# Shaping a nanobody interface on a YecA family protein

The site on this YecA family protein, from an unclassified Novosphingobium, is chemically mixed. Its largely helical surface sets leucines and methionines among threonines, histidines and charged residues, so a binder has to cover nonpolar patches without stranding the polar groups beside them. The binder here is a nanobody (VHH) of 126 residues. Every structure, and every gain, loss or tie described, is a computed estimate and not a measurement.

Target sequence: MSWISYQEWQREDPQNRPGISLADGYLAGAAVSLQVRTDDVWIAEILGVEVTNDGAPDELAGPRRELMSRLAEARSSLTTGQNTYVPTLDASADGEFDLSGWASGFLEATGSDLDMWLYHLAGSPECTLLGLLGTHAVGPMGDAGKAHIAAHEKRQDLEMLQARSWEFVPGLLQVLYDRKVELGDLGA

Starting binder sequence: QVQLVESGGGLVQPGGSLRLSCAASGSIFFGLEMGWYRQAPGKQRELVAHIFIFDFTNYADSVKGRFTISRDNAKNTVYLQMNSLKPEDTAVYYCNEGGLFISSSGGRRFEFYDSWGQGTQVTVSS

Structure prediction before any mutation:
């Protein structure tokens, strides 16, 4: 799996084109989402284009191929059930991992699933992990989470847990994927 | 060890209001997910309301619009404001905290914990 063509495309307009971590989080969201959407629609959202009958423009062929390949890789990891998914994360200033891009992309893709997940996972570790993931997102959810952590008497422990939250991403995605399959098997 | 102490239950007439409090204390309390559950005699415990560290809230359909969950992080306390109470709300109300910690040795694994209070009785009767 390579991000070379995608990164070249993204760097041409970085303010309007999602970074690789956000794109990867969005694709992970697509893999576990309960929404009925084709891969072409998920990919077109990232590229900021509309789905057409003519296929991808030549300049988008590389980036599109890489996004399709990554989505397929994510699904393969979840289908095997071996927790082999590895999130693509940005590096922070001191070489630490930055989950903000990935979390933002994931929640953007799965925003319509969140209420349903929190209802059905209430009282489980996975519900708590979704909450911790939300504290990384850019925007009001992340801001609220960070403010509560900063004010907490156990702030240092919560900051350590938050800093290591990328470690639980494969397991969380697996539970969400298994839930998606279970609901599909019920048919309704 | 996390300790949860509920208070504010009691007897109230239909249409009345109560405010439940859950004070949390302990060496590993994180407050990542706090919730109120209730159990009527002969029934299973059910979720009433949740609040997450990022202020997202979730309610059972039977209480939406009537109950409000909130928290005061300075006091490590979660509240349930119950308005327009009905006889069907009669139950023991339990506070719950779901959280995570990292074990300090042996590979430093994520471990889930949950804690429950002793419960507080709410009775709605004319």

Residues are numbered sequentially along each chain, not by an antibody scheme. Each round mutates the best design so far and is compared with it.

## Round 1: F56L

Modeling suggests that, upon F56L, the binder loses affinity for the target. Phe56 in CDR2 rests against the target's Leu118. Leucine is nonpolar but smaller and may fill the space less well in this setting, though the variant cannot be placed reliably enough to tell.

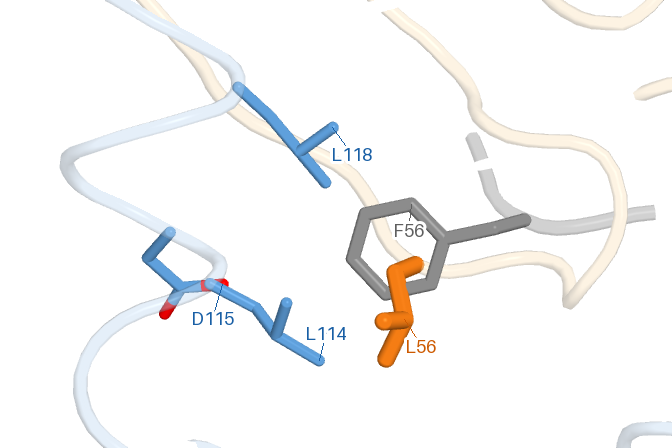
F56L beside the target's Leu114, Asp115 and Leu118, with the old side chain gray, the new one orange and target residues blue. Each close-up shows one of several predicted models, with close polar atoms joined by dashes; the text follows the consensus of the predictions, so the two can differ.

## Round 2: I28W and F56K

The I28W, F56K variant is predicted to bind much worse and is dropped. Ile28 in CDR1 only grazes the target's Lys154, while lysine at 56 brings a charge to a nonpolar contact with the target's Leu118. That mismatch is plausible, but with no dependable pose, the bulky tryptophan may equally share the blame.

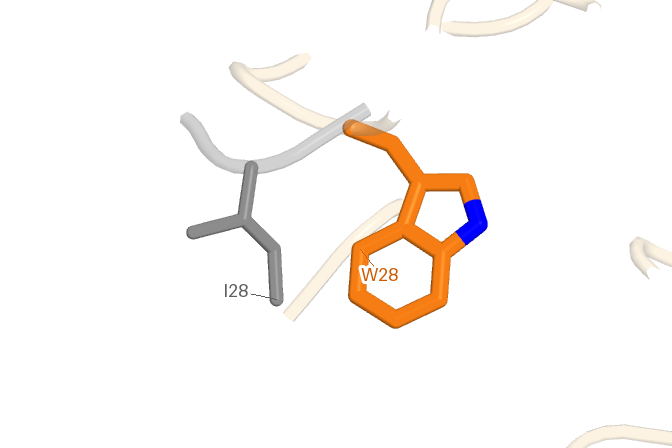
I28W laid onto the earlier design's pose, with no target residue near enough to draw.

## Round 3: F30E and E33D

According to the prediction, F30E with E33D makes the binder worse at holding the target. In CDR1, Phe30 lies against the target's Lys154, Asp157 and Leu158, and Glu33 touches its Cys127 and hydrogen-bonds to its Thr128. One mutation replaces a ring with a charge and the other shortens a carboxylate's reach. The pose is uncertain, and their effects cannot be separated.

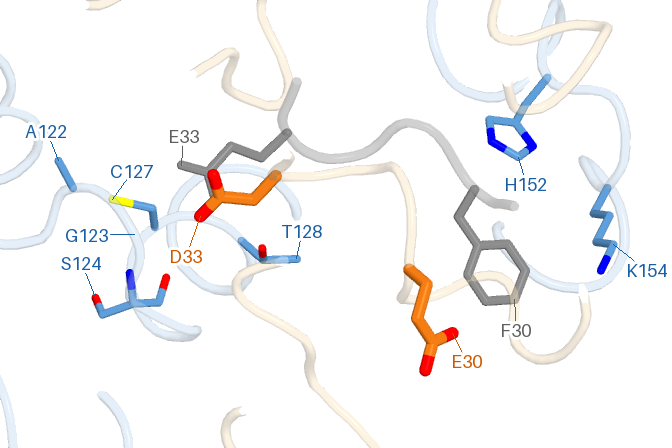
F30E and E33D with the target's Cys127, Thr128, His152 and Lys154.

## Round 4: E33L

For E33L, the predicted binding verdict is that it worsens. Leucine cannot make the side-chain hydrogen bond that Glu33 offers the target's Thr128. This suggests that the spot suits a polar group, although no trustworthy pose confirms it.

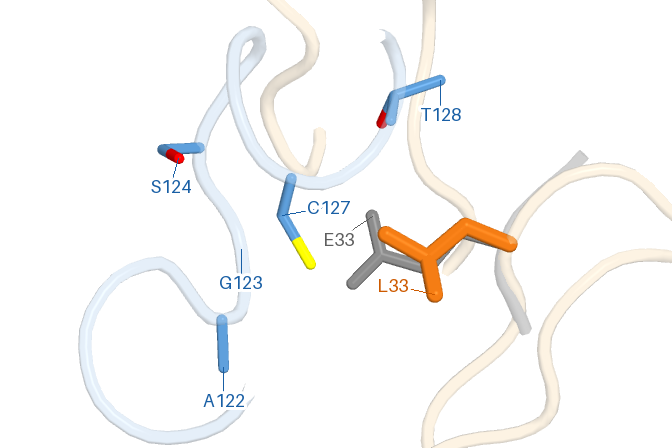
E33L laid onto the earlier pose, near the target's Cys127 and Thr128.

## Round 5: I53L and F56I

The I53L, F56I variant is computed to be detrimental to binding. In CDR2, Ile53 leans on the target's His148 and Phe56 on its Leu118. Both replacements stay nonpolar, so shape may matter at one or both positions, but the new contacts are unresolved.

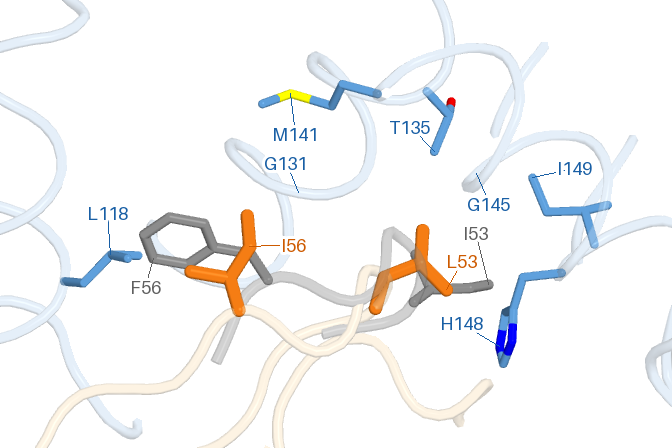
I53L and F56I with target residues including Leu118, His148 and Ile149.

## Round 6: F29D

Modeling suggests that F29D costs the binder affinity. Phe29 in CDR1 only brushes the target's His152 and Lys154, so its contacts do not explain the loss, and the variant has no reliable pose. The ring may support the loop itself. The starting design remains the best design so far.

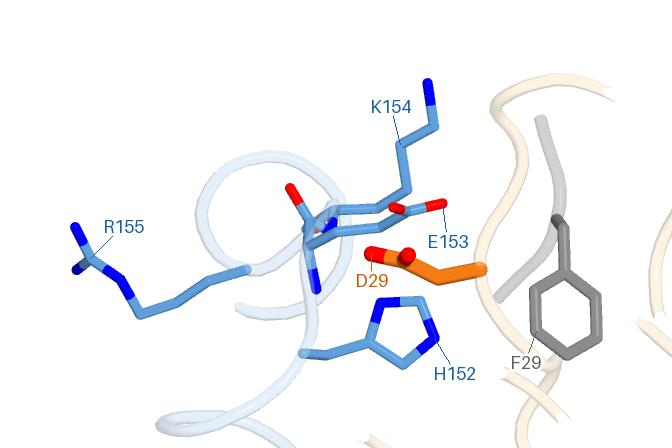
F29D laid onto the earlier pose, near the target's His152, Glu153, Lys154 and Arg155.

## Round 7: L32S

The L32S variant is predicted to bind better and is kept. Leu32 in CDR1 sits against the target's Thr128 and Leu158. Serine gives up Leu158 but stays against Thr128 and hydrogen-bonds to it, while the binder's Glu33 loses its own bond to that threonine.

The binder's Phe30 also gains contact with the target's Thr128, Leu132 and Thr135, although CDR3 loosens around the target's Leu161 and Arg164. The smaller residue may help by letting CDR1 settle differently in this pose.

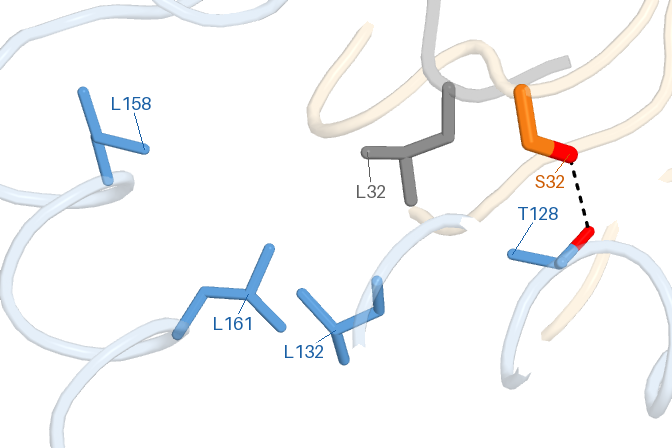
L32S with the target's Thr128, Leu132, Leu158 and Leu161.

## Round 8: I28E and F54S

According to the prediction, I28E with F54S makes the binder far better at holding the target, and both are carried forward. Phe54 in CDR2 covers the target's Gly131, Gly134 and Met141. Ser54 instead hydrogen-bonds to the backbone of Gly131 and nestles against Gly134 and Thr135. Glycines leave a helix backbone exposed, which may suit a small polar residue.

Glu28, like the isoleucine before it, is marginal to the interface, though it lies near the target's oppositely charged Lys154. The pose shifts: the binder's Phe30 leaves the patch it has just gained, and the backbones of Ser27 and Phe30 bond to the target's Lys154 and His152, respectively. Neither mutation can be credited alone.

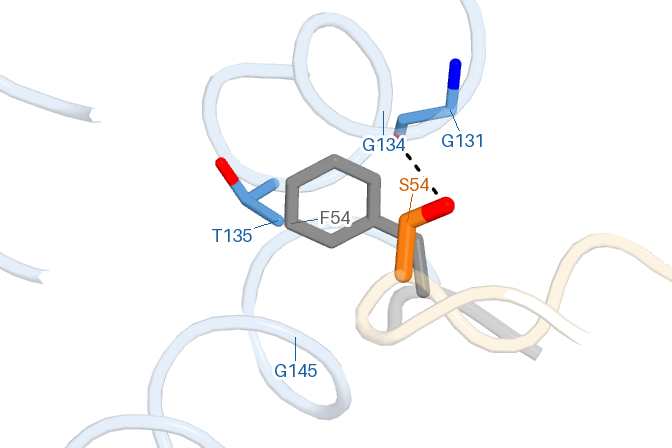
F54S with the old binder laid onto the new pose, beside the target's Gly131, Gly134, Thr135 and Gly145.

## Round 9: S32L and F56L

For S32L with F56L, the predicted verdict is improved binding, and both are kept. In the shifted pose, Ser32 hardly reaches the target's Thr128 and Leu158, and restoring leucine fills that gap. Phe56 by now lies in a broad patch that includes the target's Leu107, Leu114, Leu118, Leu130 and Met141. Leu56 keeps only Leu114 and Leu118.

The binder's Ser54 trades its hydrogen bond for contact with the target's Met141, and framework Tyr37 bonds to the backbone of the target's Gly123. Each mutation runs against an earlier result, so the best residue at these positions probably depends on its neighbors and the pose.

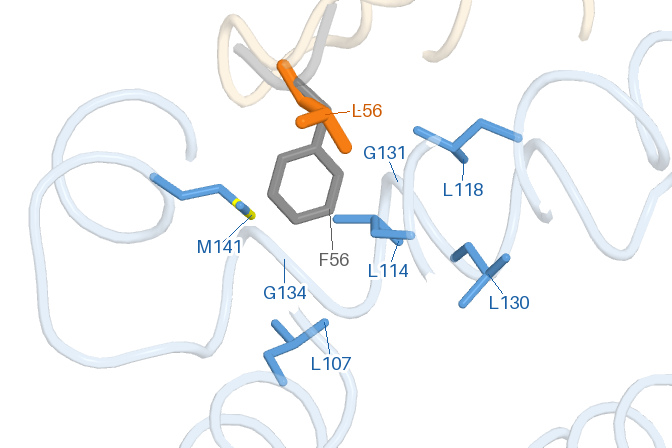
F56L with target residues including Leu107, Leu114, Leu118, Leu130 and Met141.

## Round 10: G98N and D114N

The G98N, D114N variant is computed to be inconsequential for binding and is not kept. In CDR3, Gly98 skims the target's Thr128 and Asp114 has no steady partner. Asn98 meets the target's Gly123, which Asn114 just grazes. The binder's Leu100 swaps the target's Thr128 and Leu129 for Leu161, one of several exchanges that seem to cancel.

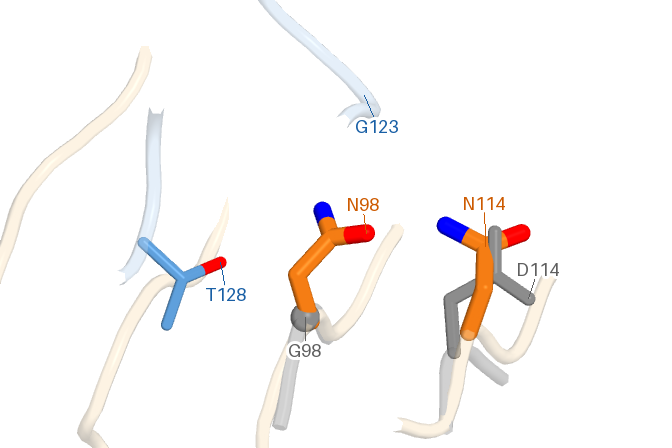
G98N and D114N with the target's Gly123 and Thr128.

## Round 11: I53D

Modeling suggests that, upon I53D, the binder loses a great deal of affinity. Ile53 now rests on the target's His148 and Ile149. Aspartate removes that nonpolar surface and would have to shed water to sit there, a likely cost, though the variant cannot be positioned with confidence.

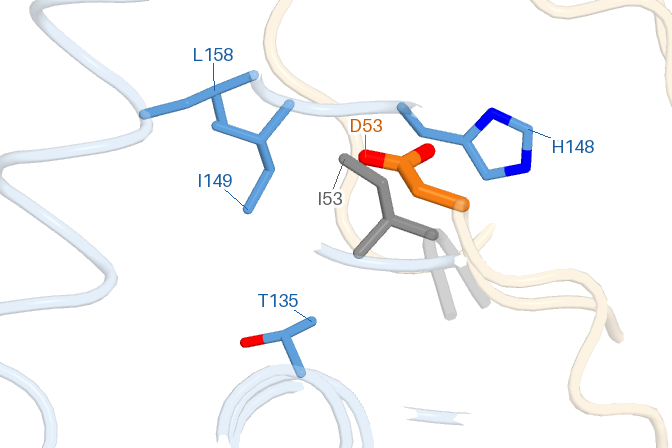
I53D laid onto the earlier pose, with the target's Thr135, His148, Ile149 and Leu158.

## Round 12: S54L and G98N

The S54L, G98N variant is predicted to bind far worse and is dropped. Ser54 touches the target's Met141, whereas leucine also reaches its Gly131, Gly134 and Thr135. Asn98 again meets the target's Gly123.

Despite the added contact, the binder's CDR1 loses its backbone bonds to the target's His152 and Lys154, and Leu32 leaves the target's Leu158. Bulk at 54 may push the binder out of register.

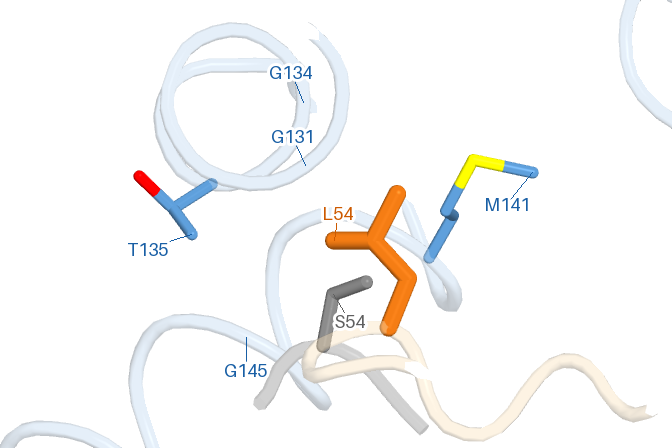
S54L with the target's Gly131, Gly134, Thr135, Met141 and Gly145.

## Round 13: F30Q

According to the prediction, F30Q makes the binder much worse at holding the target. Glutamine could in principle keep Phe30's backbone bond to the target's His152, but it lacks the ring that covers the target's Lys154, Asp157 and Leu158. No reliable pose emerges. Together with round 3, this suggests a need for a large nonpolar side chain.

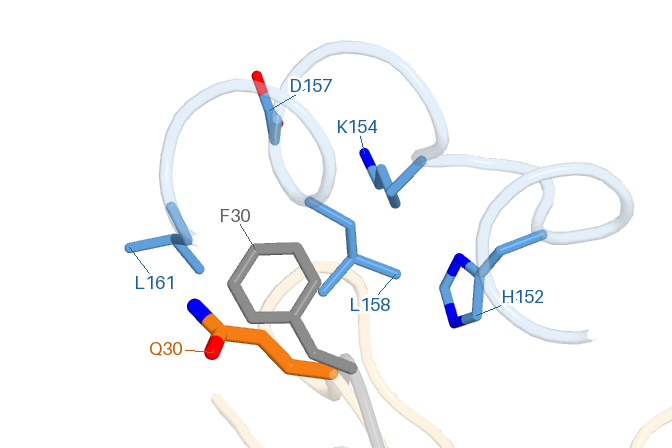
F30Q laid onto the earlier pose, with the target's His152, Lys154, Asp157, Leu158 and Leu161.

## Round 14: G98N

For G98N alone, the predicted binding verdict is steady, and the mutation is not kept. Gly98 is at the edge of contact with the target's Thr128, and asparagine only brushes that residue and Gly123. The binder's Ser27 loses its backbone bond to the target's Lys154, while Glu28 gains one with the target's Arg155. This neutral result points to S54L as the likely cause of the loss in round 12.

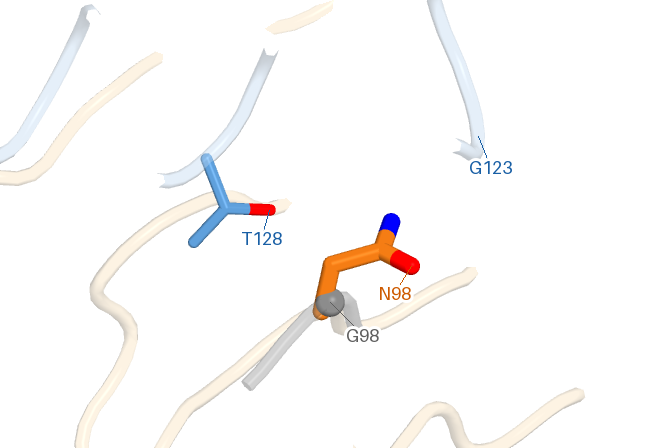
G98N with the target's Gly123 and Thr128.

## Round 15: I53D and D114N

The I53D, D114N variant is computed to be strongly detrimental, and its pose is unresolved. The binder's Asp114 has no steady contact to lose, whereas Ile53 covers the target's His148 and Ile149. I53D alone produces a large predicted loss, and D114N does not rescue it.

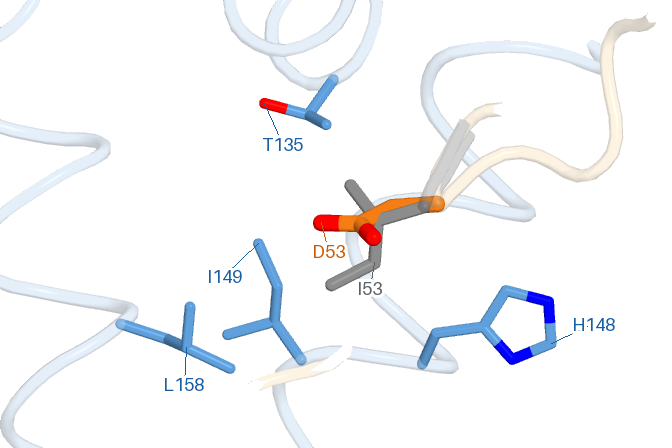
I53D laid onto the earlier pose, near the target's Thr135, His148, Ile149 and Leu158.

## Round 16: S54P and R108S

Modeling suggests that, with S54P and R108S, the binder loses much of its affinity. Pro54 keeps serine's contact with the target's Met141 and adds Ala144. Ser108 in CDR3 retains arginine's backbone bond to the target's Arg164.

The losses lie elsewhere: the binder's Ile53, Asp55 and Tyr37 part from the target's Ile149, Ala144 and Gly123, respectively. Proline's rigid backbone may distort CDR2, but R108S cannot be ruled out.

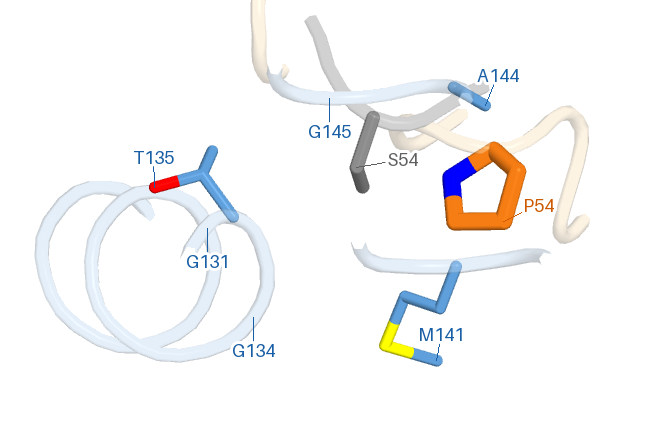
S54P with target residues including Gly131, Met141 and Ala144.

## Round 17: D55S and N58F

The D55S, N58F variant is predicted to bind far worse and is dropped. In CDR2, Asp55 touches the target's Ala144 and hydrogen-bonds to its His148, while Ser55 finds no steady partner. Asn58 lies against the target's Asp115 and Leu118, but Phe58 ends up at its distant Met160.

The pose shifts, and the binder's Glu33, Tyr37 and Leu47 all lose contacts. The missing carboxylate, the added bulk or both could be responsible.

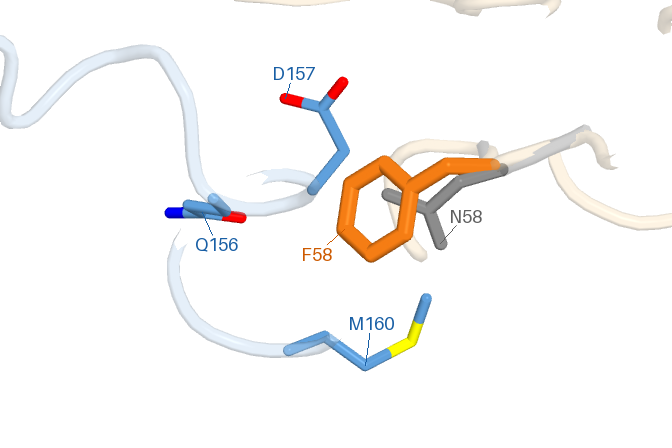
N58F with the old binder laid onto the new pose, beside the target's Gln156, Asp157 and Met160.

## The resulting design

The best design overall comes from round 9 and differs from the start by I28E, F54S and F56L, with position 32 back to leucine. It is predicted to bind far better than the start, and its modeled interface is confident.

Final binder sequence: QVQLVESGGGLVQPGGSLRLSCAASGSEFFGLEMGWYRQAPGKQRELVAHIFISDLTNYADSVKGRFTISRDNAKNTVYLQMNSLKPEDTAVYYCNEGGLFISSSGGRRFEFYDSWGQGTQVTVSS

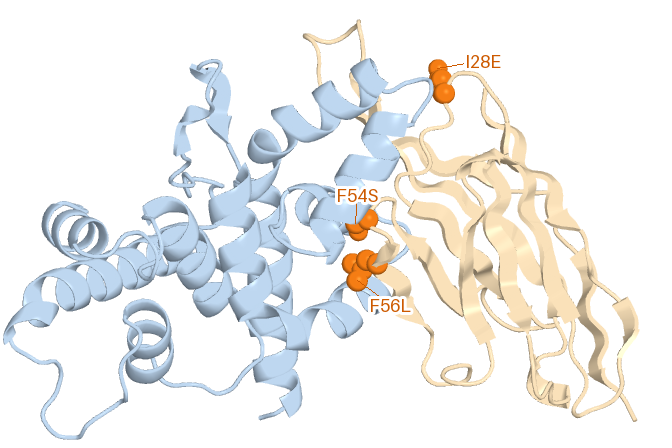
The whole final complex, with the target pale blue, the binder pale orange and the side chains that differ from the start as orange spheres.

## What this target wants from a binder

The predictions favor nonpolar anchors at binder positions 30 and 53: phenylalanine over the target's Lys154, Asp157 and Leu158, and isoleucine against its His148 and Ile149. They favor a small serine at 54, adopted together with glutamate at 28. In that setting, leucines at 32 and 56 work as a pair, covering the target's Thr128 and Leu158 and its Leu114 and Leu118.

Polar contacts hold the modeled pose. The binder's Glu33 bonds to the target's Thr128, Tyr37 to its Gly123, and Asp55, Arg71 and Asn73 to its His148. The binder's Phe52 and CDR3 residues Leu100, Ile102, Phe110 and Phe112 add nonpolar contact, though none is tested by mutation. Asparagine at binder positions 98 and 114 brings no predicted gain.

The predictions disfavor polar replacements at 30, aspartate at 29 or 53, leucine at 33 and probably leucine at 54. Lysine at 56, proline at 54 and changes at 55 and 58 are suspect, but appear only alongside other mutations. Extra contact at one position is not worth having if it displaces the rest of the interface.